Student: Which surface of the target does this binder cover?

Tutor: Mostly a patch of strands on an L,D-transpeptidase from Cyanophyceae, where nonpolar side chains mix with polar groups and accessible backbone. All structures and outcomes here are computed, not measured.

Student: The target sequence is: MARAIYTLKQSDQRWIQVDLSEQNLIAWEGNKPVYAVTISSGKRSTPTLVGTFKVQTKHRKTRMRGPGYNVPNVPHTMYYYRGYAIHGAYWHKKFGTPVSHGCVNVAPNHAKWIFEWASVGTPVIVKK

The starting 85-residue minibinder is: DDEDSEEKLEEISKMAEKEFKGEFKTKFQFKVVNKVLMKYAKKLKLSKTEVRVALNLLVAKTENLKDKKDIEKMVDKVVDKLFLQ

This is the structural model for those sequences.
């Protein structure tokens, strides 16, 4: 993890860092932060996975289904590993507290900014 | 020392007042944050964008802080995370 972050900071790439302990997301261009926001990650029973990932698909709106949830019109969704995504969350305002089913919940206006800035292939680093 | 640097710092200060003064829960939080952060902006030659990034995090991070020293420590922590690591 630390070597991946070091390598990205030495580059000119756009990359996303999710810090689970701080409950924030930082959008980076190399070693320069360009956007930062408080997020809500997975609760203890459905944790957000730590790791090095990439944006795989992007959807302006999508339905998200899983055990115990079925949410329509989820805005600005970027899947980065299996069913895990960074996305807008219009149904709660508990940013700063881990309450999700494993995805990274972002306030809708901030999700739009990140979505428009990021591309498929943008690295997503999730750390504790 | 640098006339361009002082002009840029004034522009950053105006942005902080315009965009963030009302976003903090209390005026005291903003005053403490702004004072410390402007010192860092001068020392580290931070851009307007970099200061905006820090301010956006600091609104949330200081929401429940009332004490000057705790607020100052939070600014130090955010600056370190964003710009010194």
């Amino acid at each position: 993890m630390a070597r991946a972050i070091y390598t990205l900071k030495q580059s000119d790439q756009r990359w996303i860092q999710v810090d689970l302990s701080e409950q924030n997301l930082i959008a980076w261009e190399g070693n320069k932060p360009v956007y930062a926001v408080t997020i809500s990650s997975g609760k203890r029973s459905t944790p957000t996975l730590v790791g090095t990932f990439k944006v795989q698909t992007k959807h302006r709106k999508t339905r998200m289904r899983g055990p115990g949830y079925n949410v329509p019109n989820v805005p600005h969704t970027m899947y980065y590993y299996r069913g895990y995504a960074i996305h807008g969350a219009y149904w709660h305002k508990k940013f700063g507290t881990p309450v999700s089913h494993g995805c990274v919940n972002v306030a809708p206006n901030h999700a739009k900014w990140i979505f428009e800035w990021a591309s498929v292939g943008t690295p997503v680093i999730v750390k504790k | 020392d640098d006339e361009d640097s002082e002009e840029k710092l004034e522009e950053i200060s105006k942005m902080a007042e315009k965009e963030f003064k009302g976003e903090f829960k209390t005026k005291f939080q903003f005053k403490v944050v702004n004072k410390v952060l402007m010192k860092y902006a001068k020392k580290l030659k931070l851009s307007k964008t970099e200061v905006r990034v820090a301010l956006n995090l600091l609104v949330a991070k200081t929401e429940n802080l009332k004490d000057k020293k705790d607020i100052e420590k939070m600014v130090d922590k955010v600056v370190d995370k964003l710009f010194l690591q």

In the binder's third helix, A60 only grazes target T38. Does the binder bind better with A60T?

Tutor: Yes, far better in the prediction, making this the current lead. T60 hydrogen-bonds to T38, so the added hydroxyl probably helps. Binder K61 also trades its salt bridge with target E22 for a hydrogen bond to target N24.

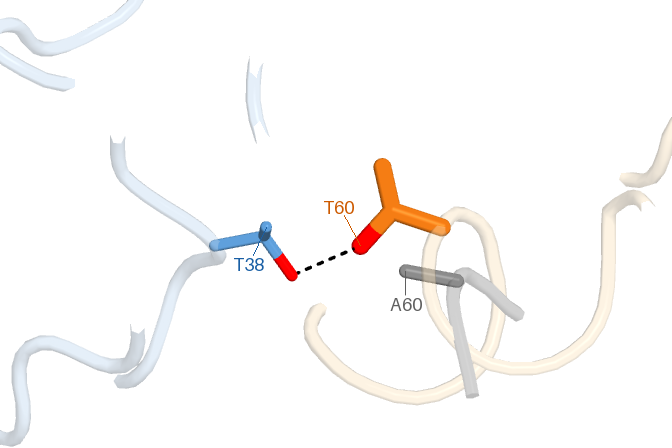
A60T beside target T38, with the old side chain gray, the new one orange and target residues blue. Each close-up shows one of several predicted models, with close polar atoms joined by dashes; some don't hold up in repeat predictions, and the text doesn't count them.

Student: On that helix, V53 rests against target P33, V34, Y35 and A36. True or false: V53F would cost some binding.

Tutor: True, the predicted loss is large. F53 touches the same residues, but binder N56 loses its hydrogen bond to the target's A36 backbone. The ring may keep the helix from settling close.

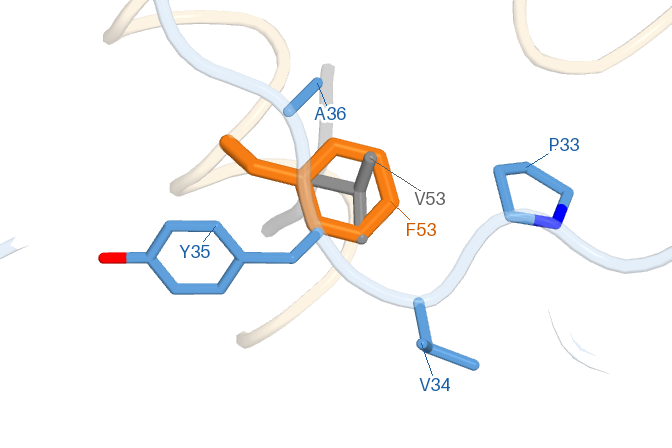
V53F beside target P33, V34, Y35 and A36.

Student: Binder N56 and T60 hydrogen-bond to target A36 and T38. In the fourth helix, K77 pairs with target E22, and L82 touches target I26 and P33. True or false: N56F+T60L+K77H+L82Y changes binding very little.

Tutor: False, modelled binding deteriorates sharply. The binder shifts, and although Y82 bonds to target N24, both earlier hydrogen bonds and K77's salt bridge disappear. Those losses plausibly matter, but no single edit can be blamed.

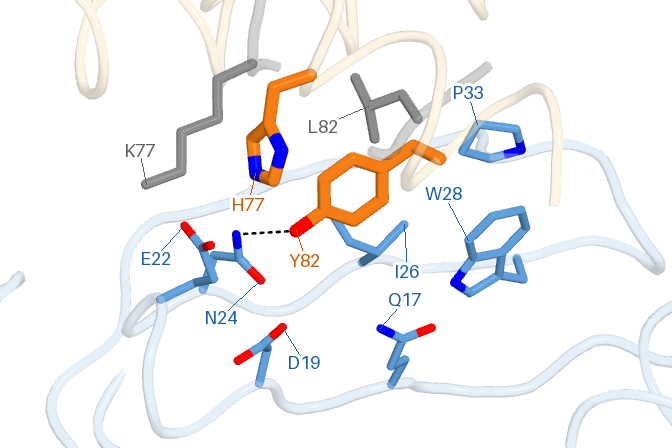
L82Y and K77H near target E22, N24, I26 and P33.

Student: Binder L57, in the third helix, contacts target N24, A36 and V37. In the fourth, K81 pairs with target D19, while L82 and F83 touch target P33. How does L57V+K81N+L82Y+F83E stack up against the current lead?

Tutor: Far behind it in the predictions, with no reliable placement on the target. Disturbing several nonpolar contacts and a salt bridge together may be too much.

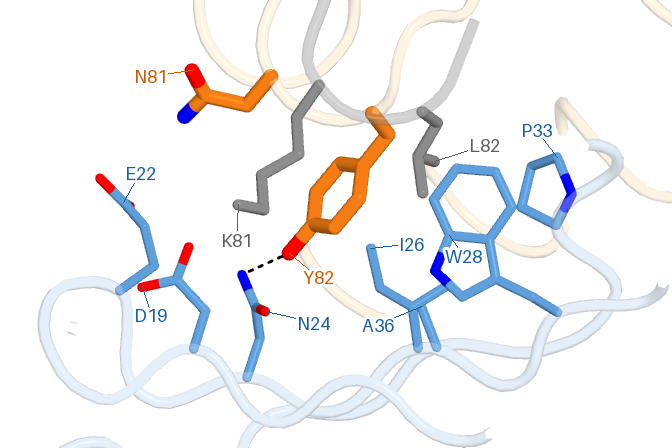
L82Y and K81N with target D19, I26 and P33.

Student: Can you tell me whether N56M, which replaces the binder's hydrogen-bond partner for the target's A36 backbone, damages the interface?

Tutor: No, binding is expected to hold, and the lead keeps N56. M56 lies against target Y35 and A36, and binder E50 gains a salt bridge with target K32, perhaps offsetting the lost bond.

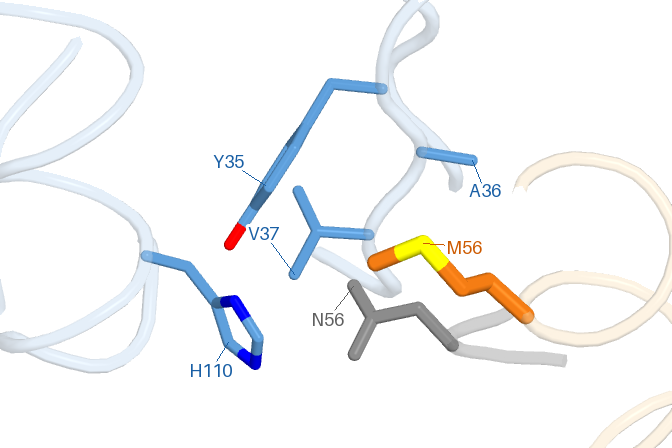
N56M near target Y35, A36, V37 and H110.

Student: Binder T60 hydrogen-bonds to target T38. Is T60F an upgrade?

Tutor: No, it's a predicted downgrade. F60 touches target T38 and G96 but lacks the hydroxyl, and binder N56 loses its backbone bond. A small polar side chain seems to fit better.

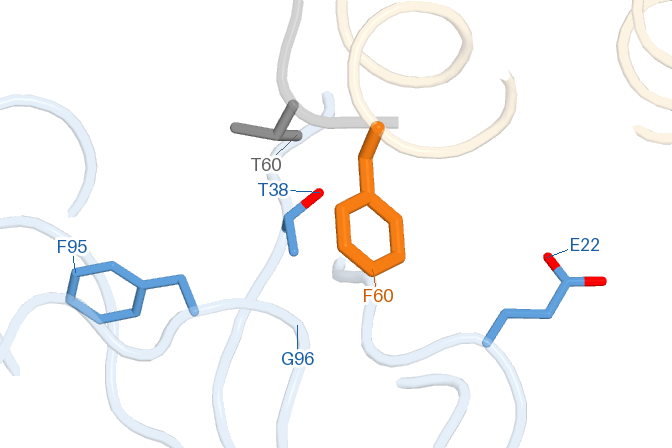
T60F near target T38 and G96.

Student: Binder K61, next along the helix, hydrogen-bonds to target N24 and the E22 backbone. Is binding better with K61Y?

Tutor: No, it is predicted to be worse. Y61 keeps both bonds and also reaches target T38, so its contacts don't explain the decline.

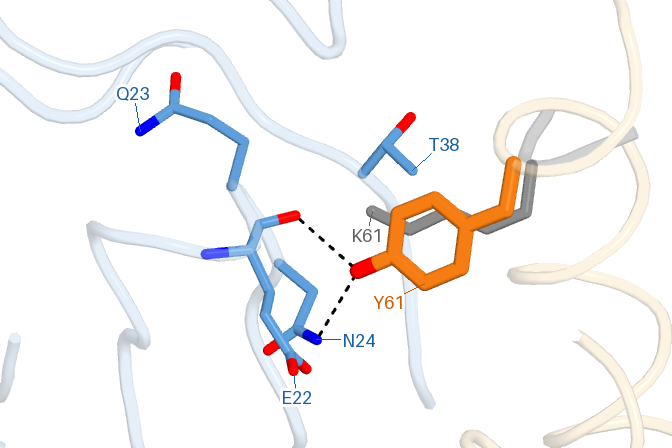
K61Y beside target E22, N24 and T38.

Student: Back to binder N56 and its bond to the target's A36 backbone. True or false: N56Y would cost binding.

Tutor: True, much of the computed binding is lost. Y56 hydrogen-bonds to target T38, while binder T60 stops doing so. Since flexible methionine is tolerated, the rigid ring may be intruding on T60's site.

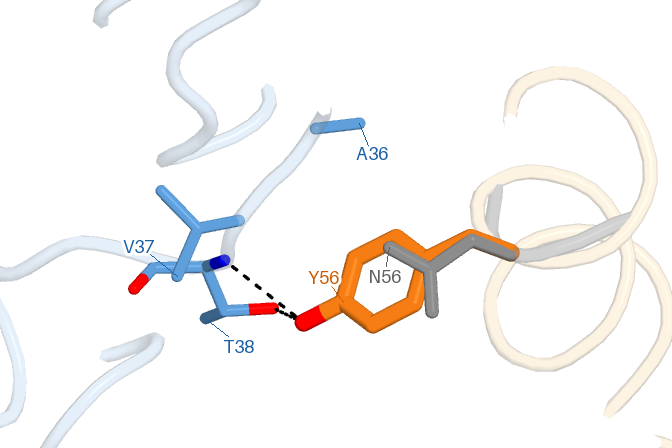
N56Y near target A36, V37 and T38, with the old binder laid onto the new pose.

Student: Binder L82 sits against target I26 and P33. True or false: L82F makes little difference.

Tutor: False, predicted binding deteriorates greatly. F82 keeps I26 but exchanges P33 for target W28, and binder K81 loses touch with I26. An aromatic ring may fit this patch poorly.

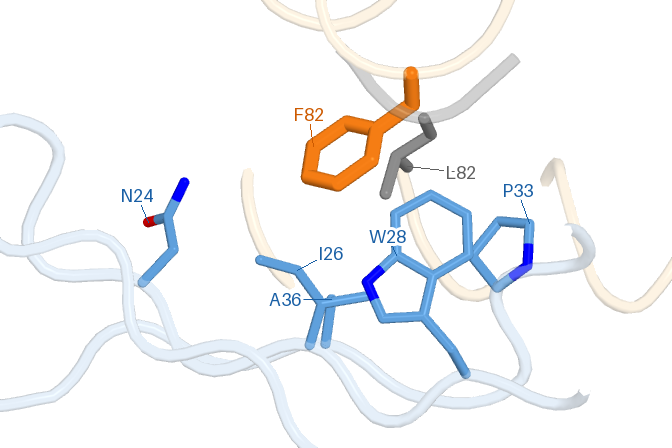
L82F near target I26, W28 and P33.

Student: Binder V53 and L82 both touch target P33, T60 bonds to target T38, and K77 pairs with target E22. How does V53E+T60L+K77Y+L82F compare with the current lead?

Tutor: It is modelled far behind, without a dependable bound arrangement. L82F is harmful alone, and a charge at 53 may sit badly among nonpolar neighbours, but this candidate cannot separate the effects.

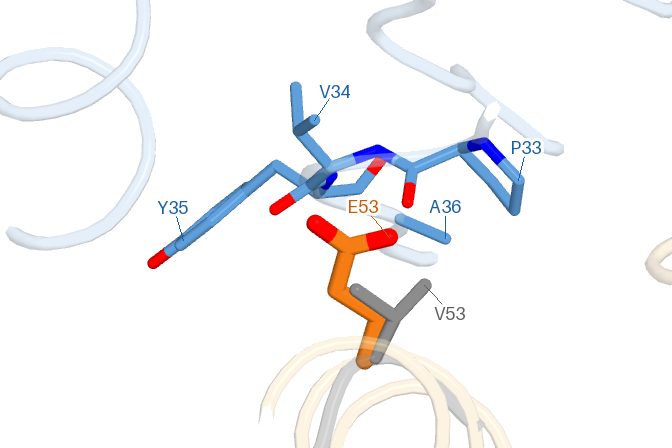
V53E near target P33, V34, Y35 and A36, with the variant laid onto the earlier design's pose.

Student: Binder V53 spans target P33 through A36. Would V53A damage the interface?

Tutor: No, it is expected to benefit binding, and it joins A60T in the current lead. A53 touches only target Y35, while binder T49 now reaches target V34. A smaller side chain may let the helix seat more comfortably, even though T60's hydrogen bond and K77's salt bridge drop out.

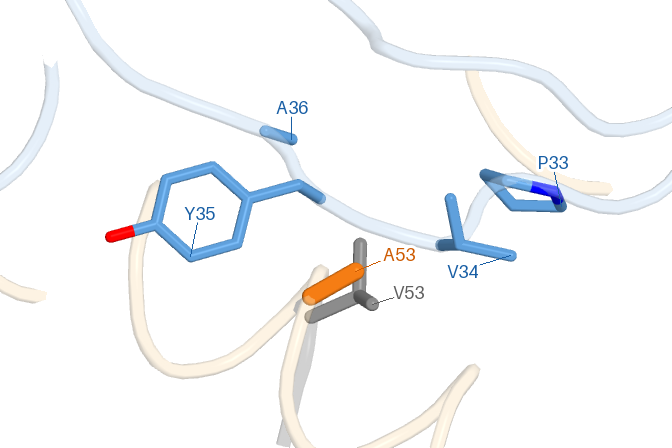
V53A beside target P33, V34, Y35 and A36.

Student: E10, in the binder's first helix, has no consistent contact with the target. Is E10K an upgrade?

Tutor: No, it's a sideways move in the prediction, so the lead stands. K10 makes no lasting contact either, which probably explains why reversing the charge matters so little.

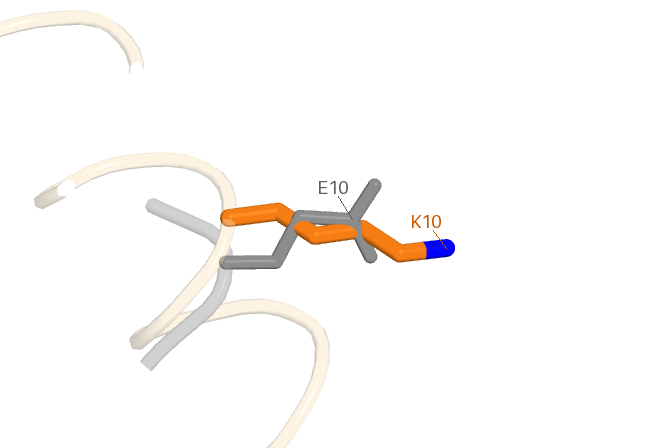
E10K, with no target residue close enough to draw.

Student: Binder L57 lies against target N24, A36 and V37. Does the binder do better with L57S?

Tutor: No, predicted binding is far worse, and the binder's position becomes uncertain. Serine is probably too small and polar to cover the surface that leucine buries.

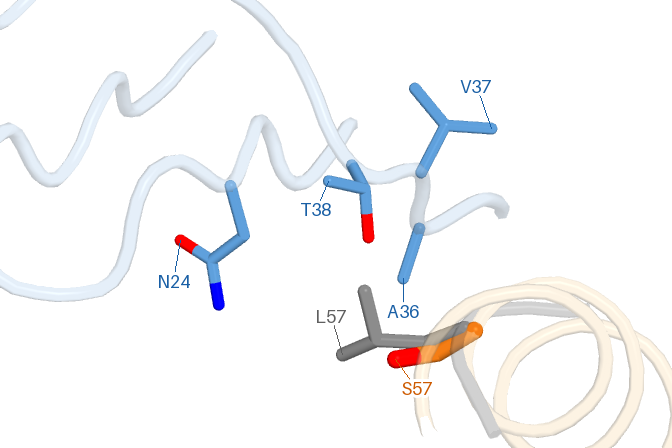
L57S with target N24, A36, V37 and T38.

Student: Binder E10 and the loop residue S47 lack stable target contacts. K81 touches target I26 and pairs with D19, but lies near the target's positive K127. L82 contacts target I26 and P33. True or false: E10K+S47D+K81I+L82M would cost binding.

Tutor: False, it gains predicted binding, and all four edits enter the current lead. D47 forms a salt bridge with target K32, I81 touches target E22, and M82 meets target P33 and A36. The new charge pair and relief from repulsion by K127 may outweigh losing the D19 bridge. No edit can be credited individually, though E10K looks neutral alone.

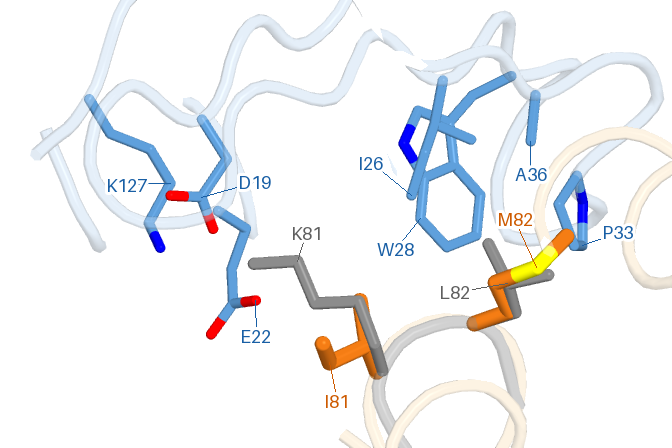
K81I and L82M near target D19, E22, P33, A36 and K127.

Student: Binder L57 still covers target N24, A36 and V37. How does L57E stack up?

Tutor: Behind the current lead, as modelled. E57 hydrogen-bonds to target N24 and T38 and still touches A36, but leaves V37. Binder T60's bond to T38, present again in the lead, is lost. The new bonds may not repay the cost of burying a charge.

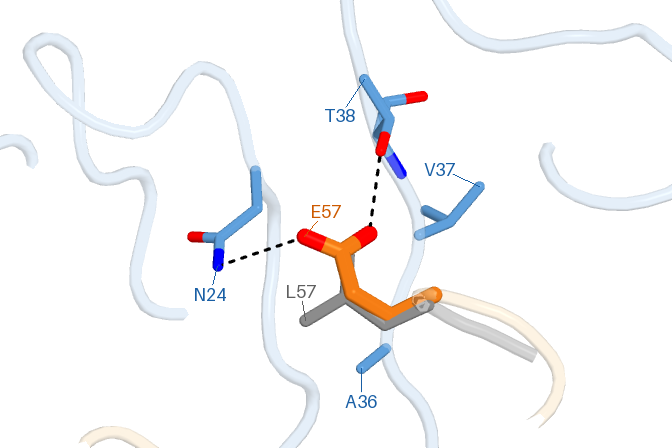
L57E beside target N24, A36, V37 and T38.

Student: Binder A53 now touches target V34 and Y35. Is A53L an upgrade?

Tutor: No, it's a large predicted downgrade. L53 adds contact with target P33, but binder T49 and E50 lose contact with target K32, and T49 also leaves V34. As with phenylalanine, bulk here seems to prop the helix away.

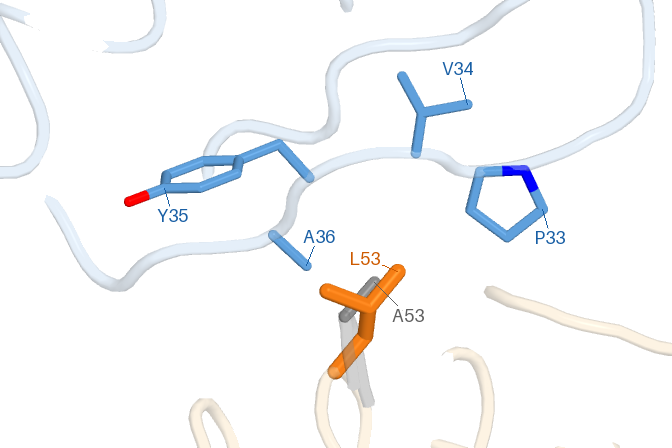
A53L beside target P33, V34, Y35 and A36.

Student: Which candidate comes out best overall?

Tutor: The one carrying E10K+S47D+V53A+A60T+K81I+L82M, which has a confidently modelled interface and is predicted to bind far better than the start.

Its sequence is: DDEDSEEKLKEISKMAEKEFKGEFKTKFQFKVVNKVLMKYAKKLKLDKTEVRAALNLLVTKTENLKDKKDIEKMVDKVVDIMFLQ

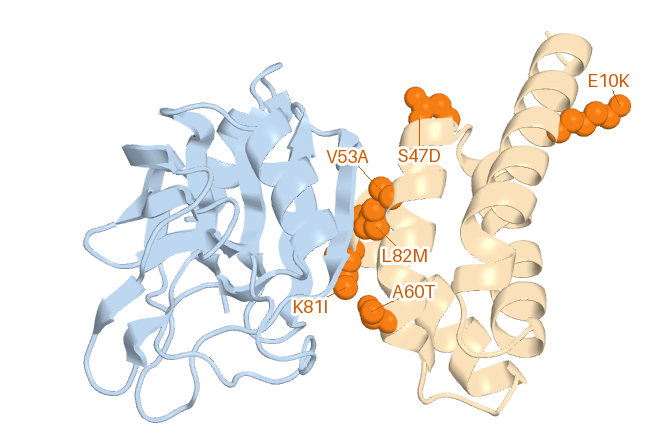
The whole final complex, with the target pale blue, the binder pale orange and side chains that differ from the start as orange spheres.

Student: So what does this target want from a binder?

Tutor: The predictions favor a helix lying close along target residues 32 to 38. On the binder, that means a small alanine at 53, a nonpolar leucine at 57, and a threonine at 60 that can hydrogen-bond to target T38. Position 56 takes asparagine or methionine, and lysine is preferred to tyrosine at 61.

Around that core, the favored design sets M82 and F83 against target P33, K61 and K77 beside target E22, and D47 opposite target K32, with an uncharged I81. Support for D47, I81 and M82 comes only as a group. The predictions argue against bulk at 53, serine or glutamate at 57, and the aromatic replacements tried at 56, 60, 61 and 82, even when they add contacts.